Designing a minibinder against the thioesterase YigI

The target is the bacterial medium/long-chain acyl-CoA thioesterase YigI: MSELFQFGKQVLASQPFSALLGTELEAFEPGKAVLTLAVRDELKQQHGFVHGGVVSYLADNALTYAGGSVLGDSVTSEYKINYLRPALGERLTARATVLSSGQKQAVCQCEVIALNNGEERLVAVAQGTISKVEGKR

The starting design is this minibinder: MSEELEEEVEELMRRVLRVIRESGGGLERYLPIARSIYRRFKKAIKKNDPDANFYLWMLQQMLRFLERQQ

Structure prediction before any mutation:
Amino acid sequence: MSELFQFGKQVLASQPFSALLGTELEAFEPGKAVLTLAVRDELKQQHGFVHGGVVSYLADNALTYAGGSVLGDSVTSEYKINYLRPALGERLTARATVLSSGQKQAVCQCEVIALNNGEERLVAVAQGTISKVEGKR
Amino acid sequence: MSEELEEEVEELMRRVLRVIRESGGGLERYLPIARSIYRRFKKAIKKNDPDANFYLWMLQQMLRFLERQQ
């Protein structure tokens, strides 16, 4: 598992959009993915909270990684996110797990947590369908 | 069969990671090795093996990474 996790970190770091946002892989195994990022001023909206688009990106990416870990090459078919609290703090973490999977699809859930001054708060929850990409060129 | 291929994937990942950390050249030599392992793994994989699917997906990601280094 260590080698696969370490390479997963490298793959994520090599993706331009994830690198731009500073997203890091914290855990990665079949049925589970945890992604995290440090909050920077560039990620904040006018009121000083992390922009909802960043929260949504982190949830979406975590859902896709979790689903992909049991399906292989896959994409998010759909997901819904509920923003529960303002995303305030120095770090966001998205924890995604597979709730159910078949050969071609997985239903995953994700919780987005903000760390603010040593306290963790749930700021968003998401659920989505991850679909396997069939043998493409 | 799958267990032996999983060990090959892990060894490949270990070697590629070492090159990346050392900022060394020579990543291109791993592309044909990765392609060979991928073909064998894909043929060997059977339905509903989550651990094998995980290895396959990681191997797919490695192939894409190595191809971009060309």

All structures and effects described here come from computation, and none was measured by experiment.

Q: With the starting design as the template (the best design so far), what do L17Q in binder helix 1 and F65Y in helix 3 do?

A: The mutant is expected to reduce affinity and is set aside. In the template, L17 lies against target Q6 and F7, and F65 against target F7 and S14. The mutant cannot be placed reliably on the target. Both changes bring polar groups near target F7, which may spoil a hydrophobic contact, but their effects cannot be separated.

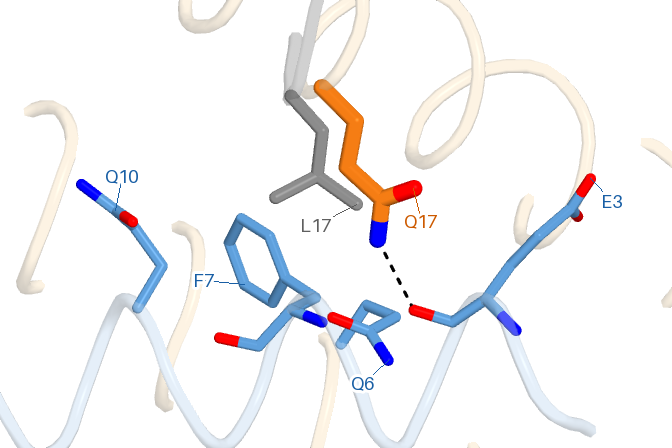
L17Q near target E3, Q6, F7 and Q10, with the old side chain gray, the new one orange and target residues blue. Each close-up shows one of several predicted models, with close polar atoms joined by dashes; the description keeps to bonds found in a majority of the models.

Q: What happens with N48K in a binder loop, together with N53R and Q61I in helix 3?

A: Predicted affinity is about the same, so the template stays. N48 grazed target Q103 and N53 hydrogen-bonded to the backbone of target V70, while neither replacement holds a contact. I61 meets target V11 as Q61 did. Binder W57 gains a hydrogen bond to target D73 as binder Q60 loses one to that residue's backbone, and contacts with target M1 and Y65 lapse. Gains and losses may cancel.

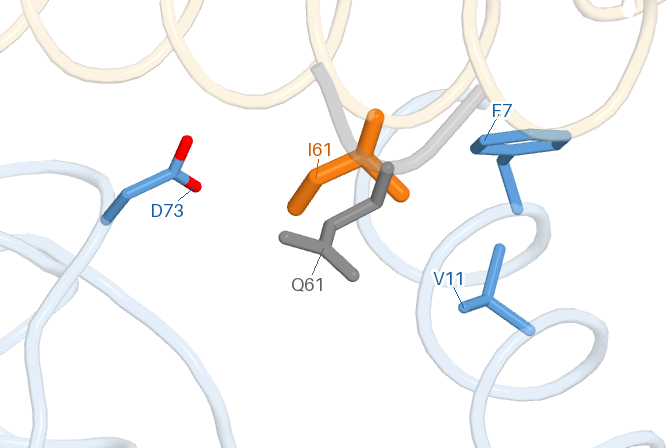
Q61I with target F7, V11 and D73.

Q: How does Q61L fare on its own?

A: It is expected to enhance affinity and becomes the template. Both side chains touch target V11, but leucine offers that valine a hydrocarbon partner without a polar amide to bury. This probably outweighs the contacts lost elsewhere: binder W57 with target Y65, binder F65 with target S14, and binder Q60's hydrogen bond to the backbone of target D73.

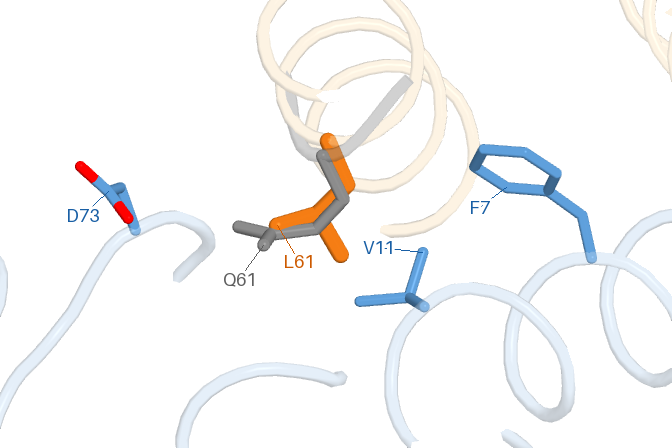
Q61L with target F7, V11 and D73.

Q: What is the effect of R64I, further along helix 3?

A: A reduction in affinity is expected, and R64 is kept. The arginine forms a salt bridge with target D73, whereas isoleucine makes no lasting contact. Being short and uncharged, it presumably has nothing to offer the carboxylate.

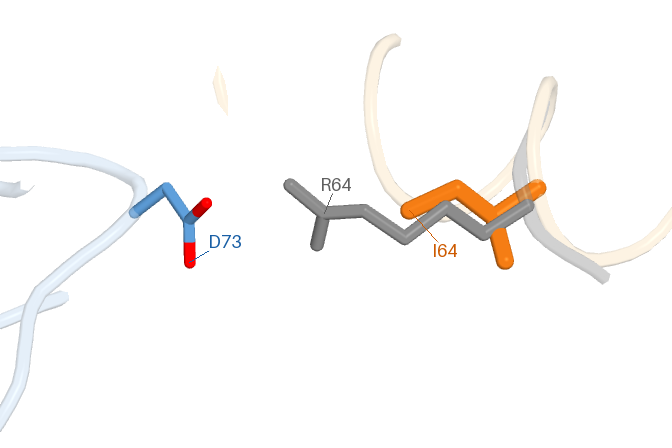
R64I with target D73.

Q: What does I20L do in helix 1?

A: Affinity is expected to hold roughly level, and the template is unchanged. Leucine rests against target Q10 just as isoleucine does, although binder E10 loses touch with target E3. This contact seems to accept either shape.

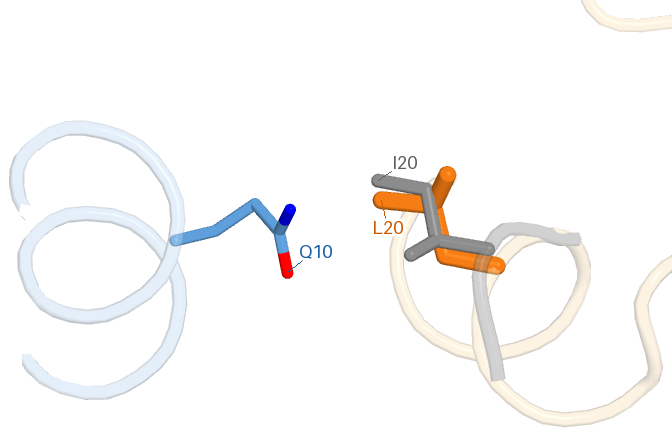
I20L with target Q10.

Q: What follows from combining L17F in helix 1 with F65N in helix 3?

A: This pair is expected to reduce affinity and is dropped. F17 gives up leucine's contacts with target Q6 and F7. N65 leaves target F7, instead touching target V11 and hydrogen-bonding to target S14. The binder repositions, bringing its Y30, I33 and I37 onto target F7 and L4 while its E10 and M13 leave target E3. The new contacts apparently fail to repay the old ones, though neither change can be singled out.

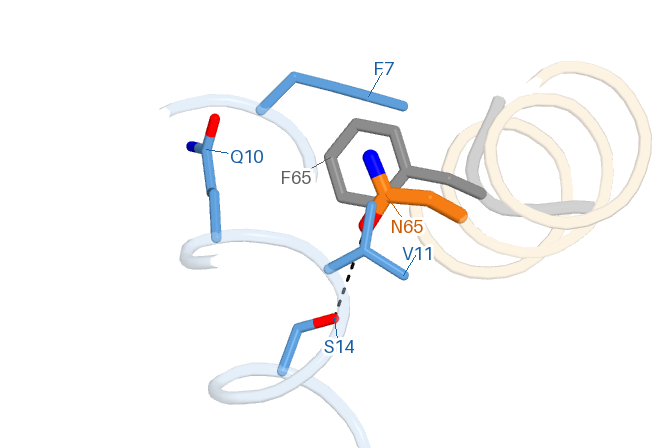
F65N with target F7, Q10, V11 and S14.

Q: How does the helix 3 mutant Y55F, L61A, F65Y compare with the template?

A: It is expected to reduce affinity sharply and is discarded. The original residues touch target L4, V11 and F7, respectively, and the mutant yields no trustworthy complex. Alanine probably leaves a gap beside target V11. F65Y also appeared in the earlier mutant that could not be placed, which raises suspicion without isolating it.

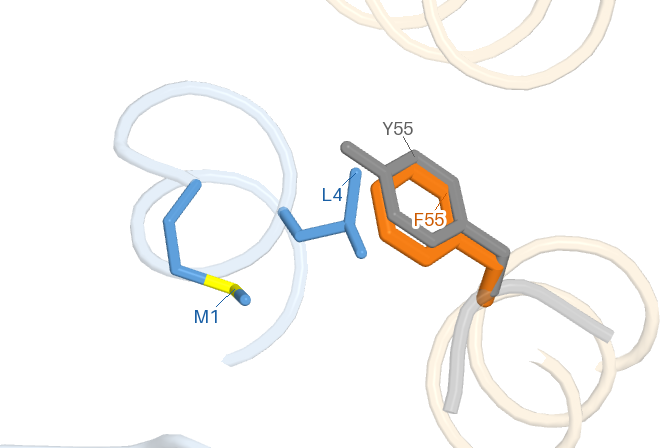
Y55F with target M1 and L4.

Q: What about M13F in helix 1 with Y55I in helix 3?

A: Lower affinity is expected, so the template stands. M13 touched target E3, L4 and F7, but F13 holds none of them, and I55 only skims target L4, which Y55 lay against. The binder settles differently: its E10 and R14 leave target E3, while its I33, S36 and I37 meet target F7, E3 and L4. Either replacement may fit the template's arrangement poorly.

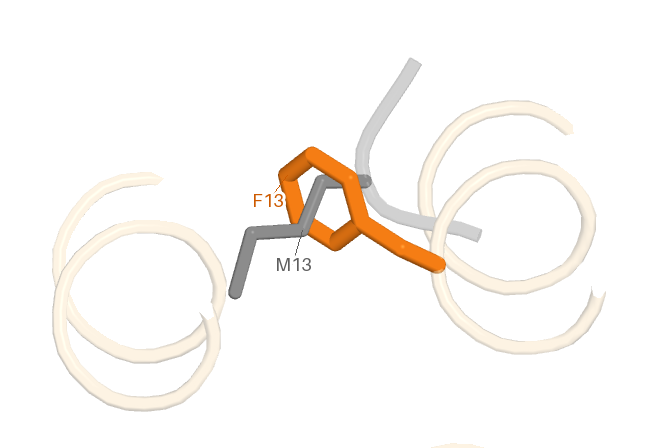
M13F, with the old binder laid onto the new pose and no target residue close enough to draw.

Q: What does the single change L61I do in helix 3?

A: A large reduction in affinity is expected, and L61 stays. Leucine sits against target V11, but with isoleucine no dependable binding arrangement emerges. Isoleucine branches closer to the backbone, which may hinder the fit. Yet I61 did reach target V11 alongside N48K and N53R, so its cost seems to depend on context, and the contacts do not explain its size.

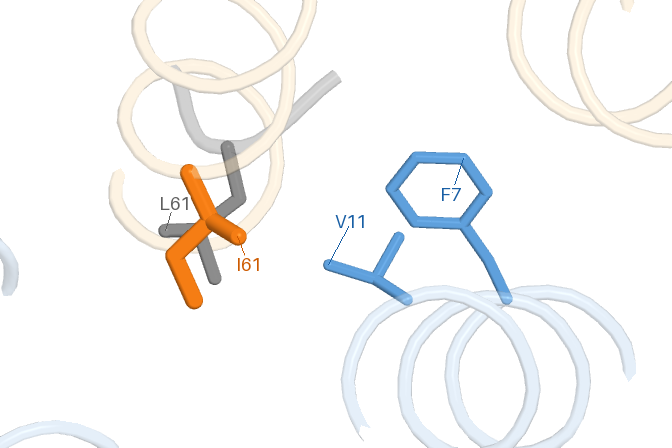
L61I with target F7 and V11.

Q: What is the result of P50E, W57Q and L61H, all in helix 3?

A: The mutant is expected to reduce affinity greatly and is not kept. P50 only brushes target S69, but W57 spans target F28, G68, S69, G72 and D73, and L61 covers target V11. The mutant has no reliable placement. Making two hydrophobic contact residues more polar is a plausible cause, though the blame cannot be apportioned.

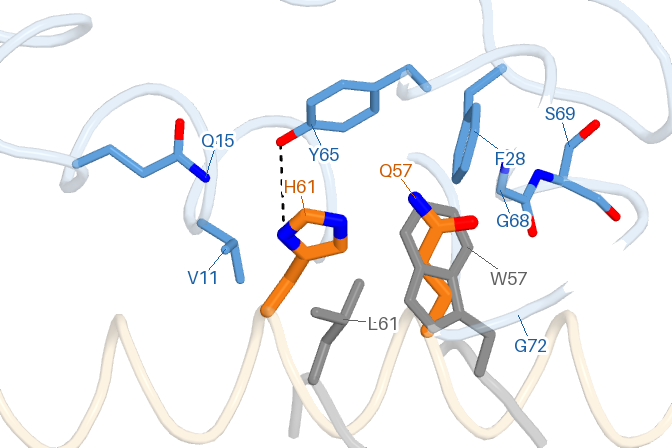
W57Q and L61H with target V11, Q15, F28, Y65, G68, S69 and G72.

Q: What do I33L and F41A do in helix 2?

A: Together they are expected to enhance affinity, and both enter the template. Neither position holds a contact with the target before or after, so contacts do not explain the gain. One possibility is a change in how the binder's own helices fit together.

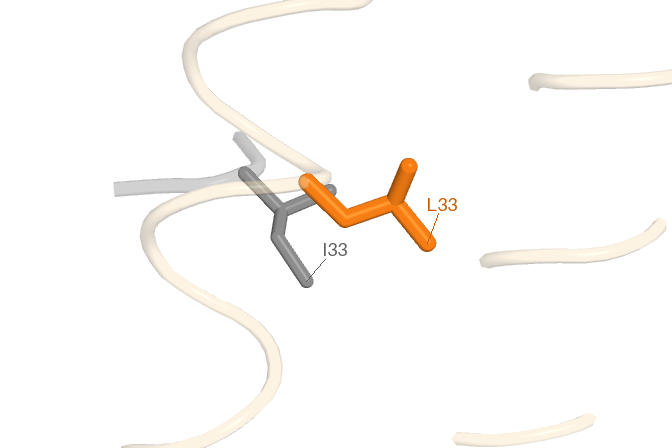
I33L, with no target residue close enough to draw.

Q: How does the binder respond to M1S at its N terminus, R29P in helix 2 and N53Y in helix 3?

A: Enhanced affinity is expected, and all three are carried forward. Binder positions 1 and 29 stay clear of the target. N53 has no stable contact in this template, whereas Y53 lays its ring against target V70 and L71. The binder also moves: its Y30 hydrogen-bonds to target Q10, its L33 meets target E3 and F7, and its E10 leaves target M1 and the like-charged E3. Added hydrophobic contact and less repulsion may both help, but no single change can take the credit.

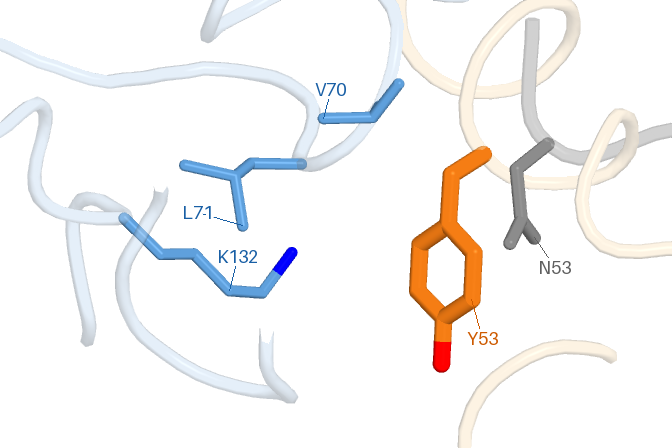
N53Y with target V70, L71 and K132.

Q: What comes of M13Y and R18E in helix 1, plus K42R in helix 2?

A: These changes are expected to enhance affinity and give the new template. None of the old or new side chains keeps a contact with the target, since binder position 13 has by now left the interface. The contacts offer no explanation for the gain.

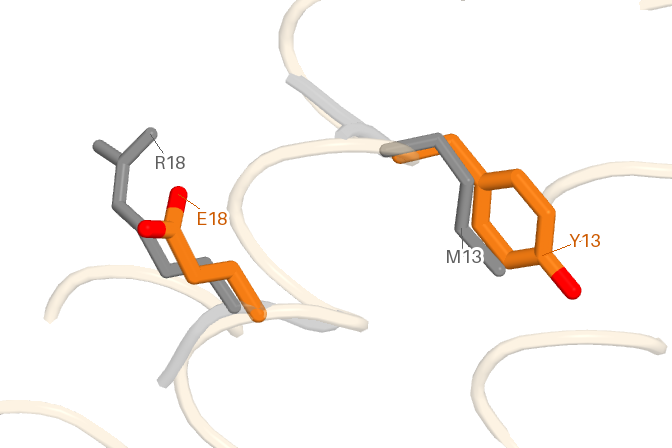
M13Y and R18E, with no target residue close enough to draw.

Q: What do F54H and W57S do in helix 3?

A: Affinity is expected to fall steeply, and the template is retained. F54 lies against target F28, E29, P30 and S69. W57 covers target F28, Y65, G68, S69 and G72 and hydrogen-bonds to target D73. With the more polar histidine and much smaller serine, no credible complex forms. The two hydrophobic rings probably anchor the binder, though this mutant cannot say which matters more.

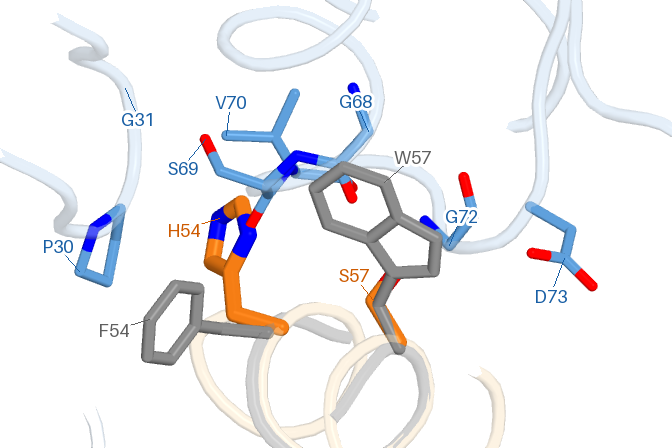
F54H and W57S, laid onto the earlier design's pose, with target P30, G31, G68, S69, V70, G72 and D73.

Q: What is the effect of Y53F in helix 3?

A: Little difference in affinity is expected, so Y53 remains. Phenylalanine keeps the contacts with target V70 and L71, suggesting that the ring supplies them and the hydroxyl is dispensable. Binder R15 also comes near the like-charged target R137, with no evident net cost.

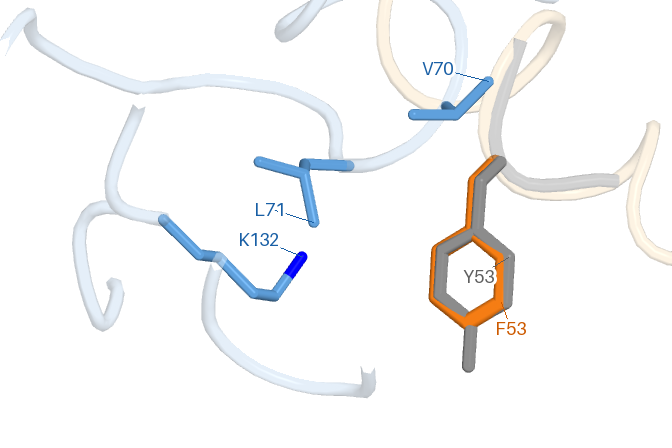
Y53F with target V70, L71 and K132.

Q: How does L33F in helix 2 fare with Y55F and M62L in helix 3?

A: This mutant is expected to reduce affinity severely and is set aside. L33 touches target E3 and F7, Y55 lightly touches target M1 and L4, and M62 meets target F7. The mutant's position on the target is unresolved. A bulkier ring and a branched chain may crowd target F7. However, Y55F also featured in an earlier large loss and cannot be excluded.

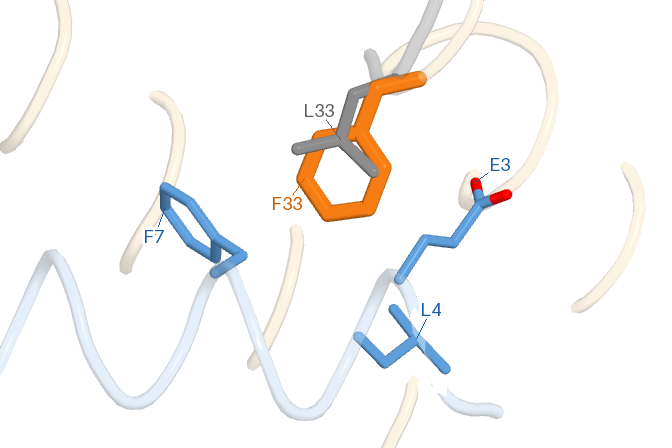
L33F with target E3, L4 and F7.

Q: What does W57F do in helix 3?

A: It is expected to enhance affinity and is adopted. Phenylalanine keeps contact with target F28, Y65, G68, G72 and D73, giving up tryptophan's contact with target S69 and its hydrogen bond to D73. Binder F54 gains a backbone-to-backbone hydrogen bond with target S69. The smaller ring may let the helix sit closer while preserving hydrophobic cover that glutamine and serine could not supply.

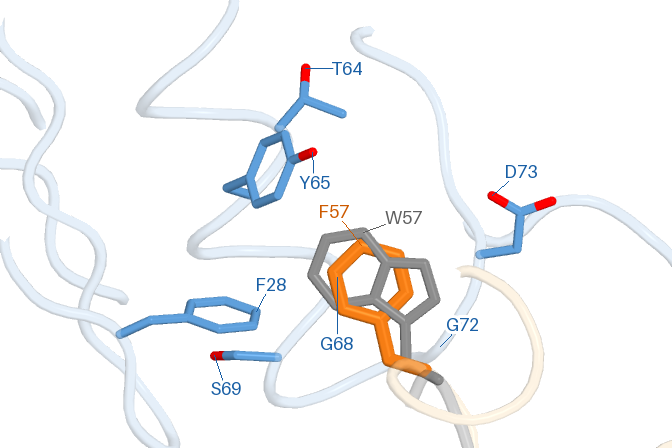
W57F with target F28, T64, Y65, G68, S69, G72 and D73.

This mutant is the best design overall, with a confidently modelled interface and a predicted affinity far above that of the start. It carries M1S, M13Y, R18E, R29P, I33L, F41A, K42R, N53Y, W57F and Q61L.

Its sequence is: SSEELEEEVEELYRRVLEVIRESGGGLEPYLPLARSIYRRARKAIKKNDPDAYFYLFMLQLMLRFLERQQ

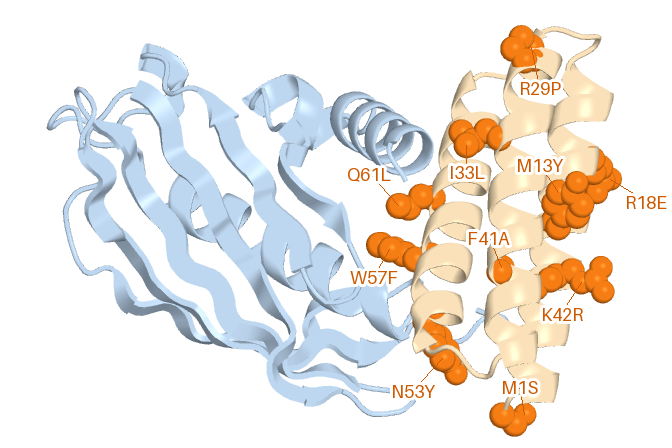
The whole final complex, with the target pale blue, the binder pale orange and side chains that differ from the start as orange spheres.

The predictions favor a largely hydrophobic face on binder helix 3. They favor aromatic rings at 54 and 57 around target F28, with phenylalanine preferred to tryptophan at 57, and leucine at 61 against target V11. Tyrosine or phenylalanine at 53 covers target V70 and L71, while arginine at 64 pairs with target D73.

In the best model, binder Y30, L33, M62 and F65 surround target F7, and binder I37, R40, Y55 and M58 meet target L4. Binder Y30, S36 and Q60 add hydrogen bonds to target Q10, E3 and the D73 backbone, respectively.

The clearest things to avoid, according to the predictions, are trading L61 for isoleucine and removing the charge at 64. Polar replacements at 54, 57 and 65, a small residue at 61, and phenylalanine at 33 or 55 also look unfavorable, although those appeared only in combination with other changes.